# A minibinder against nucleoside diphosphate kinase regulator

The starting design is a helical minibinder of 78 residues that rests mainly with its first and third helices against its target, the nucleoside diphosphate kinase regulator of Gammaproteobacteria.

Starting binder: NYYKFAKKFFKKMIKFLKRVEKSDDTDEIYKEALKYVKKNPDNFLFFYLIYIDDSDDLSKKQKKFLKRLFKQLEKENQ

Target: MPEEMKHSLIISESDYRRLSHLVDVSRSTATYELDEELAKADICPDESLPGSVVALYDSVVFRDMKTDAEKTVTIVMPWESSVAKLRISILSPVGTALIGEPLGAIINWPLLNDRSAQLKIVEIKRSREVAQHG

Predicted structure:
């Protein structure tokens, strides 16, 4: 029998605050999905966030397990998205699906004819931390 | 849950691709599809990245159609 595919979502305290605020002020169908994901997340201190878990502003490299092609996207706030720079909004279905996911996670994405693509997270490139001011 | 909104977008794109395969003149389909993808650029980006390398499911005509859409969005998002 296949194992049930469940995992704990881990998110940093500062990201939790930013995303909770976004949900509170936007109140759209897109934020409803994000709110559900936030409710399930394990929240950790910023300095404790593993490099192996997708965070806001990370660049995420996927491998298509059928073709071995690798693709990279960066998860950003809605006003920062850009097709040319491969930046996707956290409020997009893909952005919401990626936040908090661990390295090695396999995401099943629908294709034609009831097939799906299996996309494995093979690398997470962590952005610089926001500088603390004195 | 992330499939909910992506699924609707993907179904719509699949319908465009099926129309493209059946049509001798795709310019009207392209104009309609471009309006739709401009409203959903994040979803199209991810759809494009997944589908463009899937040689088993897409004809040359369908791939050319997707590349045309992607190039136009790239231009407009510089």
């Amino acid at each position: 029998m296949p194992e049930e595919m469940k995992h704990s979502l881990i998110i940093s305290e500062s990201d939790y605050r930013r995303l909770s605020h976004l949900v509170d002020v936007s109140r759209s169908t897109a934020t409803y999905e994000l709110d559900e994901e936030l409710a399930k997340a394990d929240i950790c201190p910023d300095e404790s966030l593993p490099g192996s878990v997708v965070a806001l502003y990370d660049s995420v490299v996927f491998r298509d397990m059928k073709t071995d092609a690798e693709k990279t996207v960066t998860i950003v706030m809605p006003w920062e998205s850009s097709v040319a720079k491969l930046r996707i909004s956290i409020l997009s279905p893909v952005g919401t699906a990626l936040i908090g996911e661990p390295l090695g996670a396999i995401i099943n994405w629908p294709l034609l004819n009831d097939r799906s693509a299996q996309l494995k997270i093979v690398e997470i490139k962590r952005s610089r931390e926001v500088a603390q001011h004195g | 849950n992330y499939y909910k909104f992506a699924k609707k977008f993907f179904k719509k794109m699949i319908k465009f691709l099926k129309r493209v395969e059946k049509s001798d003149d795709t310019d009207e389909i392209y104009k309609e599809a471009l309006k739709y993808v401009k409203k959903n650029p994040d979803n199209f980006l991810f759809f494009y990245l997944i589908y463009i390398d899937d040689s088993d499911d897409l004809s040359k005509k369908q791939k050319k159609f997707l590349k045309r859409l992607f190039k136009q969005l790239e231009k407009e998002n510089q």

Binder helix 1 lies across target P93, A97, N108, W109, P110 and L112. Helix 3 meets a hydrophobic patch that includes target F62, V94, W109 and L119. The acidic loop that follows forms salt bridges with target K66, K71 and R115, and helix 4 touches target V83.

All structures and outcomes here are computed, so statements about binding describe the predicted quality of an interface, untested by experiment. Each candidate mutates the reference, meaning the best binder so far, and is compared with it.

## Helix 3 near target K71, and the outside of helix 1

Problem: What does the mutation L49→Y do?

Solution: Predicted binding is greatly reduced. Binder L49, on helix 3, lies against target K71, whose long side chain offers a nonpolar surface below its charge. With tyrosine the binder cannot be placed reliably, so a poor fit of the bulky ring is only an inference.

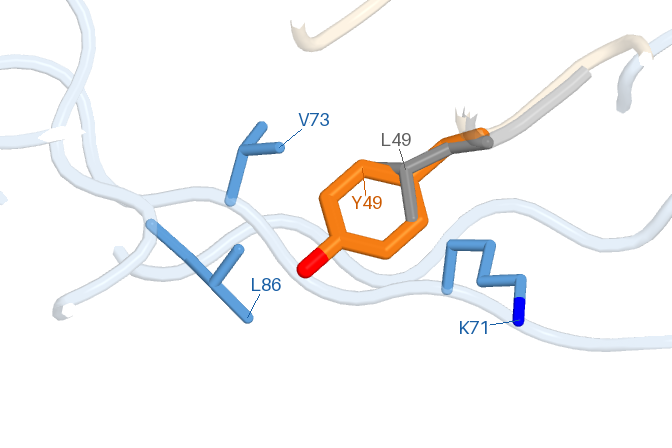
L49→Y is shown with the old side chain in gray, the new one in orange, and target K71, V73 and L86 in blue. In every panel, a dashed line is a polar contact in that particular model; some don't hold up in repeat predictions, and the text doesn't count them.

Problem: How does K4→N fare?

Solution: Predicted binding is essentially unchanged, and the reference stays. Neither side chain at this helix 1 position keeps a contact with the target, which probably explains why the lost charge matters so little.

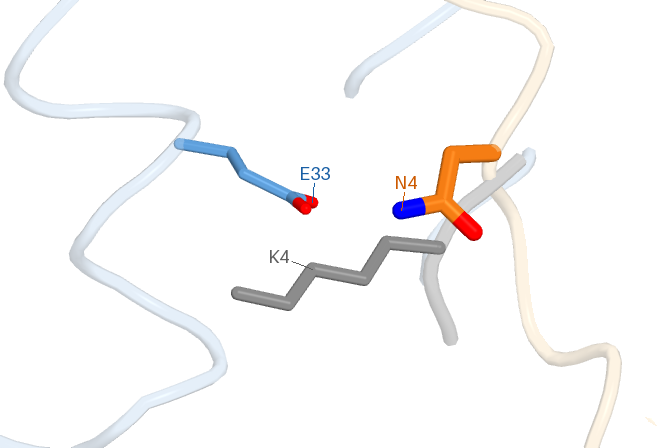
K4→N is shown with target E33.

Problem: What follows from L49→V?

Solution: The predicted effect is negative. The leucine contact with target K71 gives way to an uncertain binding arrangement. Valine is hydrophobic but shorter, and together with the tyrosine result this suggests that the site needs leucine's particular reach and shape.

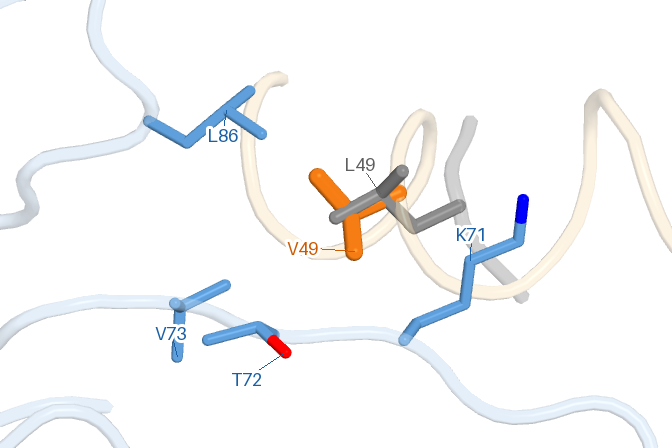
L49→V is shown with target K71, T72, V73 and L86.

## Helix 1 along target W109 and P110

Problem: What is the effect of F10→V?

Solution: The modelled interaction gets much stronger, and this candidate becomes the reference. Phenylalanine touched target W109 and P110, whereas valine keeps only P110. Meanwhile binder Y2 gains a hydrogen bond to the target N108 backbone, binder Y3 reaches target S116, and binder A6 meets target P110. The smaller side chain may let helix 1 settle better, outweighing losses such as the salt bridge from binder D56 to target K66.

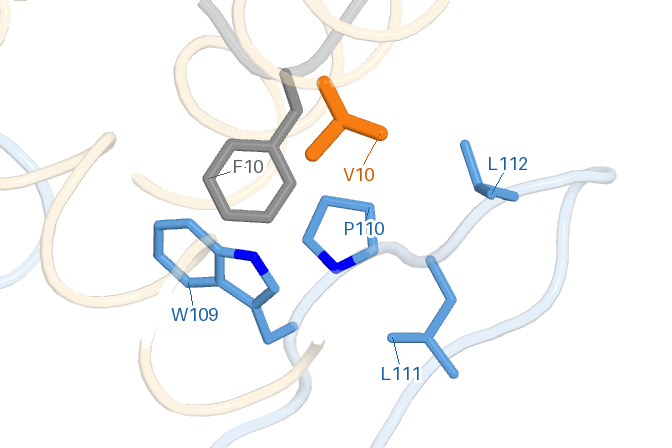
F10→V is shown with target W109, P110, L111 and L112.

Problem: How does A6→W compare with the reference?

Solution: The predicted effect is neutral, so alanine stays. Tryptophan keeps alanine's contacts with target W109 and P110, adds P93, and forms a hydrogen bond to the P110 backbone. However, binder Y2 and Y3 both lose hold of target N108, so gains and losses may cancel.

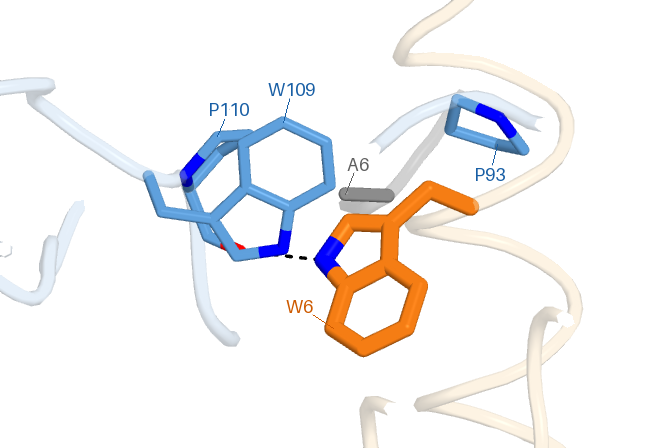
A6→W is shown with target P93, W109 and P110.

Problem: What happens with Y3→I?

Solution: This mutation is expected to reduce affinity. Tyrosine spreads over target N108, W109, P110 and S116, while isoleucine only grazes N108 and P110. A broad aromatic ring seems to cover this strand better than a short, branched side chain.

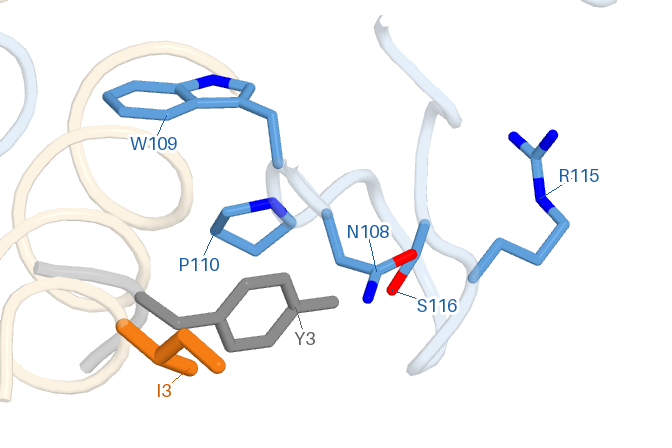
Y3→I is shown with target N108, W109, P110 and S116.

## The tip of helix 1, helix 3 and the acidic loop

Problem: What do Y2→L and Y51→G do together?

Solution: The pair is computed to be unfavorable. Leucine at position 2 keeps target P93 and A97 but loses I107 and the hydrogen bond to the N108 backbone. Glycine at 51 gives up target L111 and the hydrogen bond to the L112 backbone, and it may also loosen helix 3. Either mutation could be responsible.

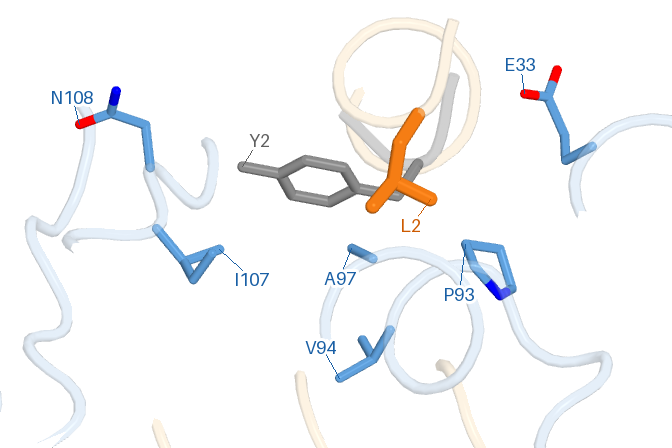
Y2→L is shown with target P93, A97, I107 and N108.

Problem: How does the design respond to D54→M?

Solution: The modelled interaction gets much weaker. In this reference, binder D54 has no persistent target contact, whereas methionine lies against target D64, A69, E70 and K71. These added contacts do not explain the result. Aspartate may support the loop's shape or its general attraction to nearby positive charges.

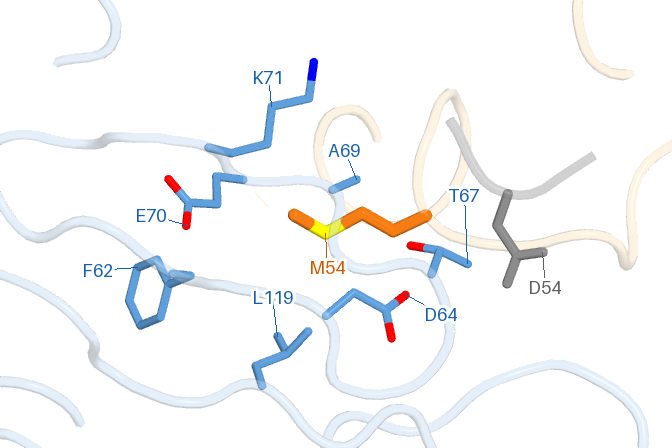
D54→M is shown with target D64, A69, E70 and K71, with the old binder laid onto the new pose.

Problem: What does F46→K do?

Solution: The predicted effect is strongly negative. Binder F46 nestles among target F62, V73, V94, W109 and L119, and the lysine candidate yields no dependable model of the complex. Burying a charge among these nonpolar side chains would probably be costly, as would losing the ring's close fit.

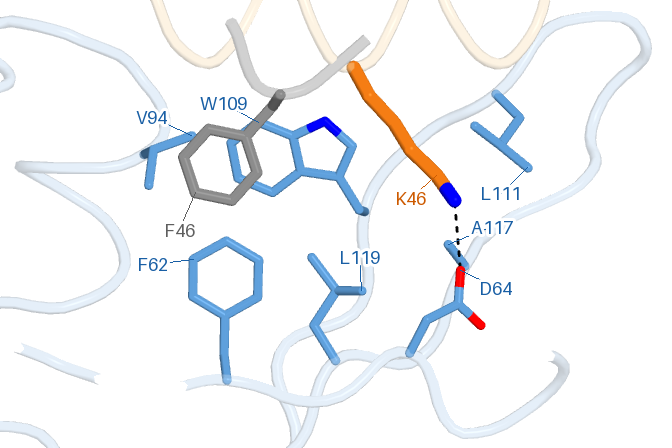
F46→K is shown with target F62, V94, W109 and L119.

Problem: How does Y2→T fare?

Solution: Predicted binding is reduced. Tyrosine touched target P93, A97 and I107 and formed a hydrogen bond to the N108 backbone. Threonine reaches only target T96 and A97, suggesting that a small polar side chain offers too little hydrophobic surface here.

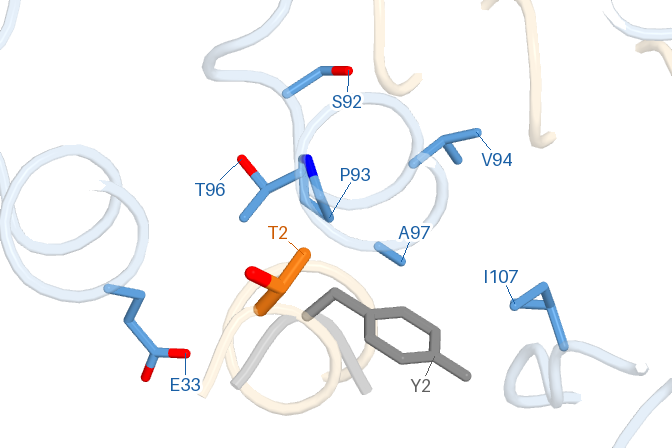
Y2→T is shown with target P93, T96, A97 and I107.

## Helix 1 from target L112 to E33

Problem: What is the effect of I14→G?

Solution: Predicted binding is improved, and this candidate becomes the reference. Isoleucine rested on target L112, which glycine hardly reaches. Binder V10 now contacts that leucine, and binder Y2 gains target W109 while losing its hydrogen bond to target N108. Glycine usually destabilizes helices, but removing bulk here may allow a better seating of helix 1.

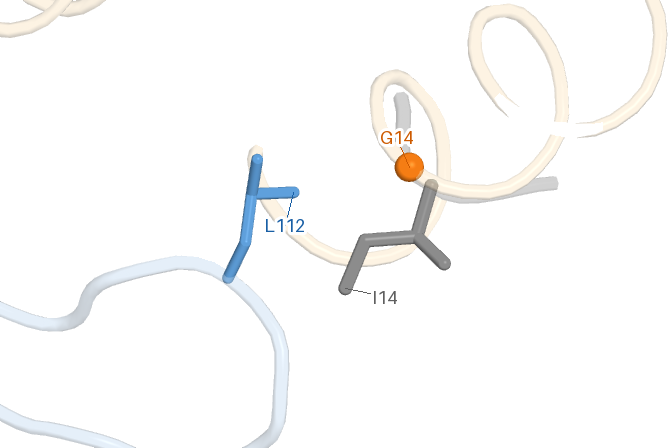
I14→G is shown with target L112.

Problem: What follows from Y2→I?

Solution: The modelled interaction stays about as strong, and tyrosine is retained. Isoleucine keeps target A97 and trades P93 and W109 for E33 and T96, with its backbone hydrogen-bonded to target E33. It may supply hydrophobic surface that threonine lacked, although the two were tried in different references.

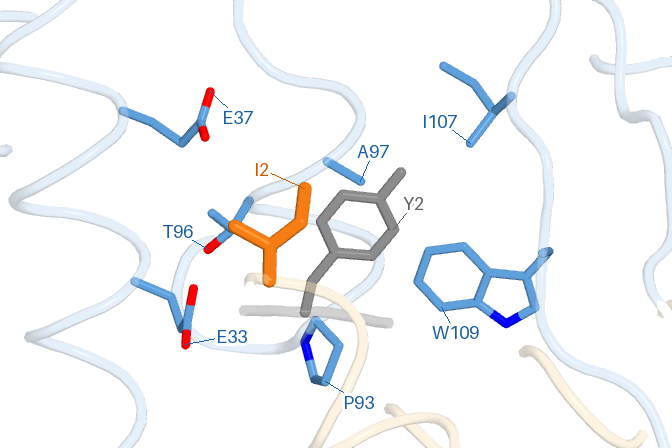
Y2→I is shown with target E33, P93, T96, A97 and W109.

## Helices 2 and 4 and the interface rim

Problem: What happens with T26→D?

Solution: Predicted binding is about the same, and the mutation is not carried forward. Neither residue at this helix 2 position engages the target, so the added charge probably has little to act on.

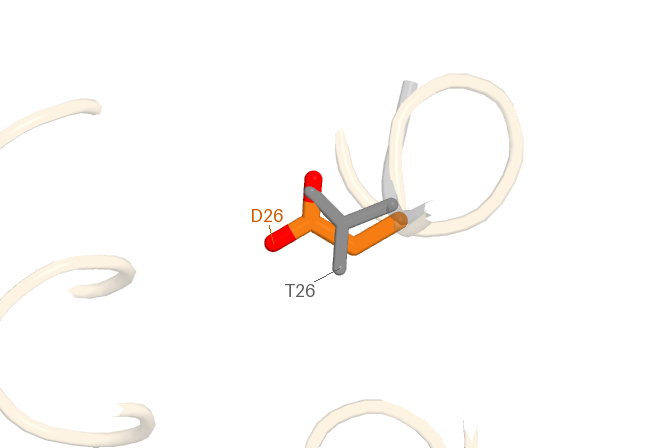
T26→D is shown with no target residue close enough to be drawn.

Problem: How does the charge reversal E74→R fare?

Solution: It is computed to be neutral, leaving the reference in place. Both side chains reach from helix 4 to target A84, an uncharged partner unlikely to prefer either sign. A salt bridge between binder D54 and target K71 disappears without evident cost.

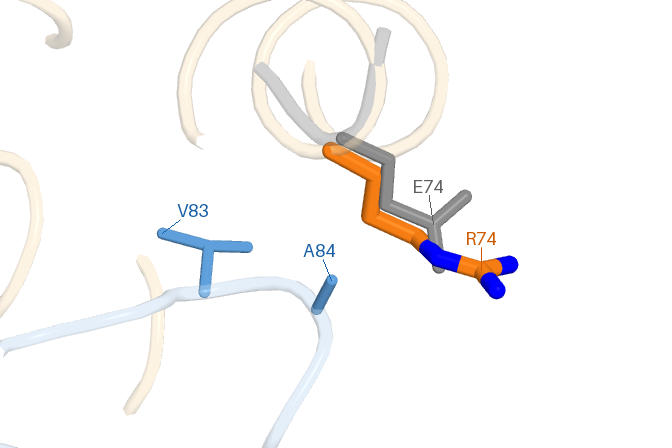
E74→R is shown with target V83 and A84.

Problem: What do F5→E and D53→E do together?

Solution: The pair is expected to enhance affinity, and both mutations enter the reference. Before and after, binder position 5 only brushes target P93 and position 53 only brushes target K71, so the contacts leave the gain unexplained. Glutamate may suit a largely exposed site better than phenylalanine, but neither mutation was tried alone.

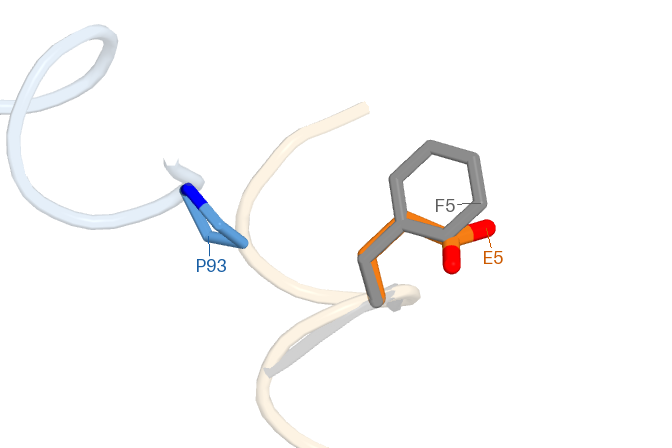
F5→E is shown with target P93.

## The hydrophobic center and its flanks

Problem: What is the effect of I50→M?

Solution: Predicted binding is effectively unchanged, so isoleucine stays. It makes glancing contact with target W109 and L111, whereas methionine leans on target L119. One modest hydrophobic contact appears to substitute for another.

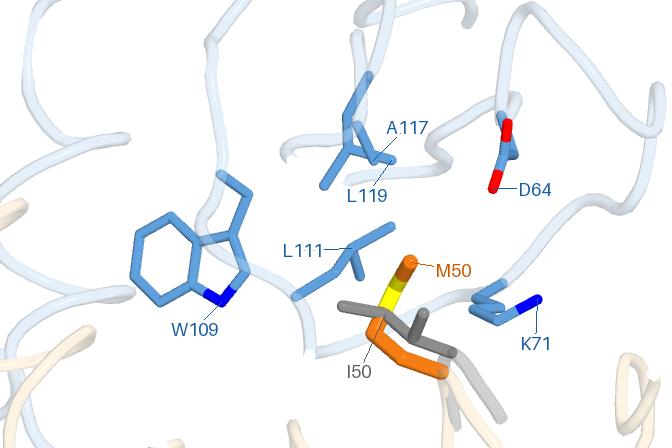
I50→M is shown with target W109, L111 and L119.

Problem: What does F46→Y do?

Solution: The mutation is computed to be highly unfavorable. Both rings contact target F62, V94, W109 and L119, so the partners alone do not account for the difference. The added hydroxyl may be buried without a hydrogen-bond partner. Like the lysine result, this suggests a pocket that tolerates polar groups poorly.

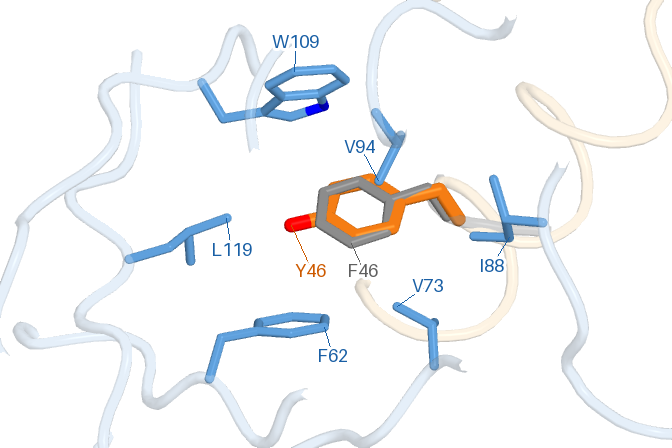
F46→Y is shown with target F62, V94, W109 and L119.

Problem: How does a candidate with Y3→I and L45→R fare?

Solution: Predicted binding is sharply reduced. Binder position 3 loses target N108 and P110, keeping only W109. Position 45 loses target L86 and I88, keeping only V83. Y3→I was already unfavorable in an earlier reference, and a charge beside this nonpolar patch may add to the damage, but arginine's share is not isolated.

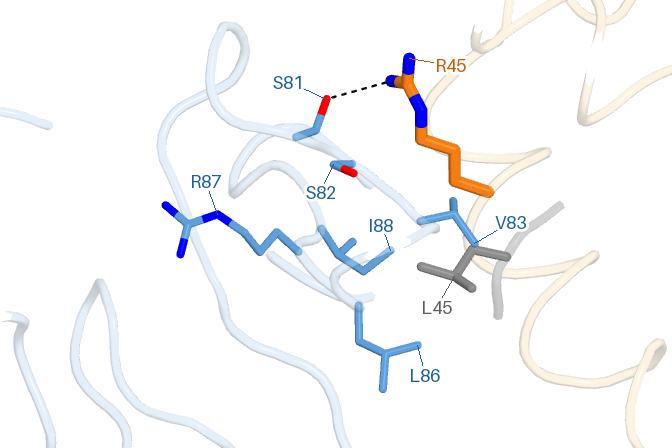
L45→R is shown with target V83, L86 and I88.

## The whole interface

The best design overall carries F10→V, I14→G, F5→E and D53→E. Its predicted binding is greatly improved over the start, and its interface is modelled with confidence.

Final binder: NYYKEAKKFVKKMGKFLKRVEKSDDTDEIYKEALKYVKKNPDNFLFFYLIYIEDSDDLSKKQKKFLKRLFKQLEKENQ

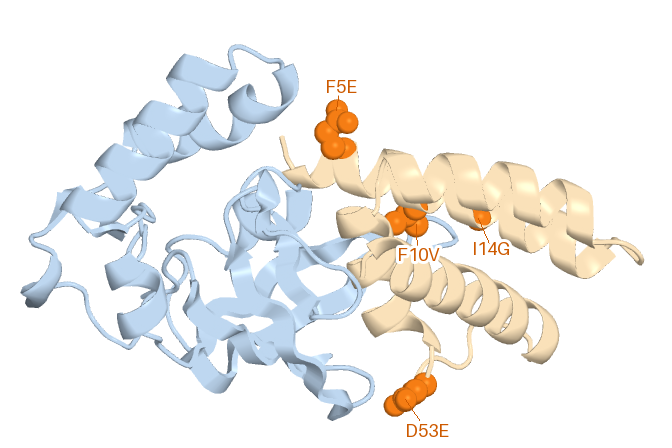
The final complex is shown with the target in pale blue, the binder in pale orange, and side chains that differ from the start as orange spheres.

## What this target wants from a binder

The predictions favor a closely fitted hydrophobic face on helix 3. Binder position 46 calls for phenylalanine against target F62, V94, W109 and L119, and position 49 prefers leucine beside target K71. Position 50 accepts isoleucine or methionine. Binder L45 covers target V83, L86 and I88, and binder Y51 hydrogen-bonds to the target L112 backbone. Both seem worth keeping, though each was changed only as part of a pair.

On helix 1, the predictions favor tyrosine at position 3, across target N108, W109 and P110, and a sizeable hydrophobic side chain such as tyrosine or isoleucine at position 2. Near target P110 and L112 they favor less bulk, with valine at binder position 10 and glycine at 14. At the rim, they favor the glutamate pair at binder positions 5 and 53, and aspartate over methionine at 54.

The changes to avoid, by these predictions, are a charge or hydroxyl at binder position 46, tyrosine or valine at 49, isoleucine at 3 and threonine at 2. Extra contact alone is a poor reason to enlarge a side chain, since it brought no predicted benefit at position 6 and came with a large predicted loss at 54.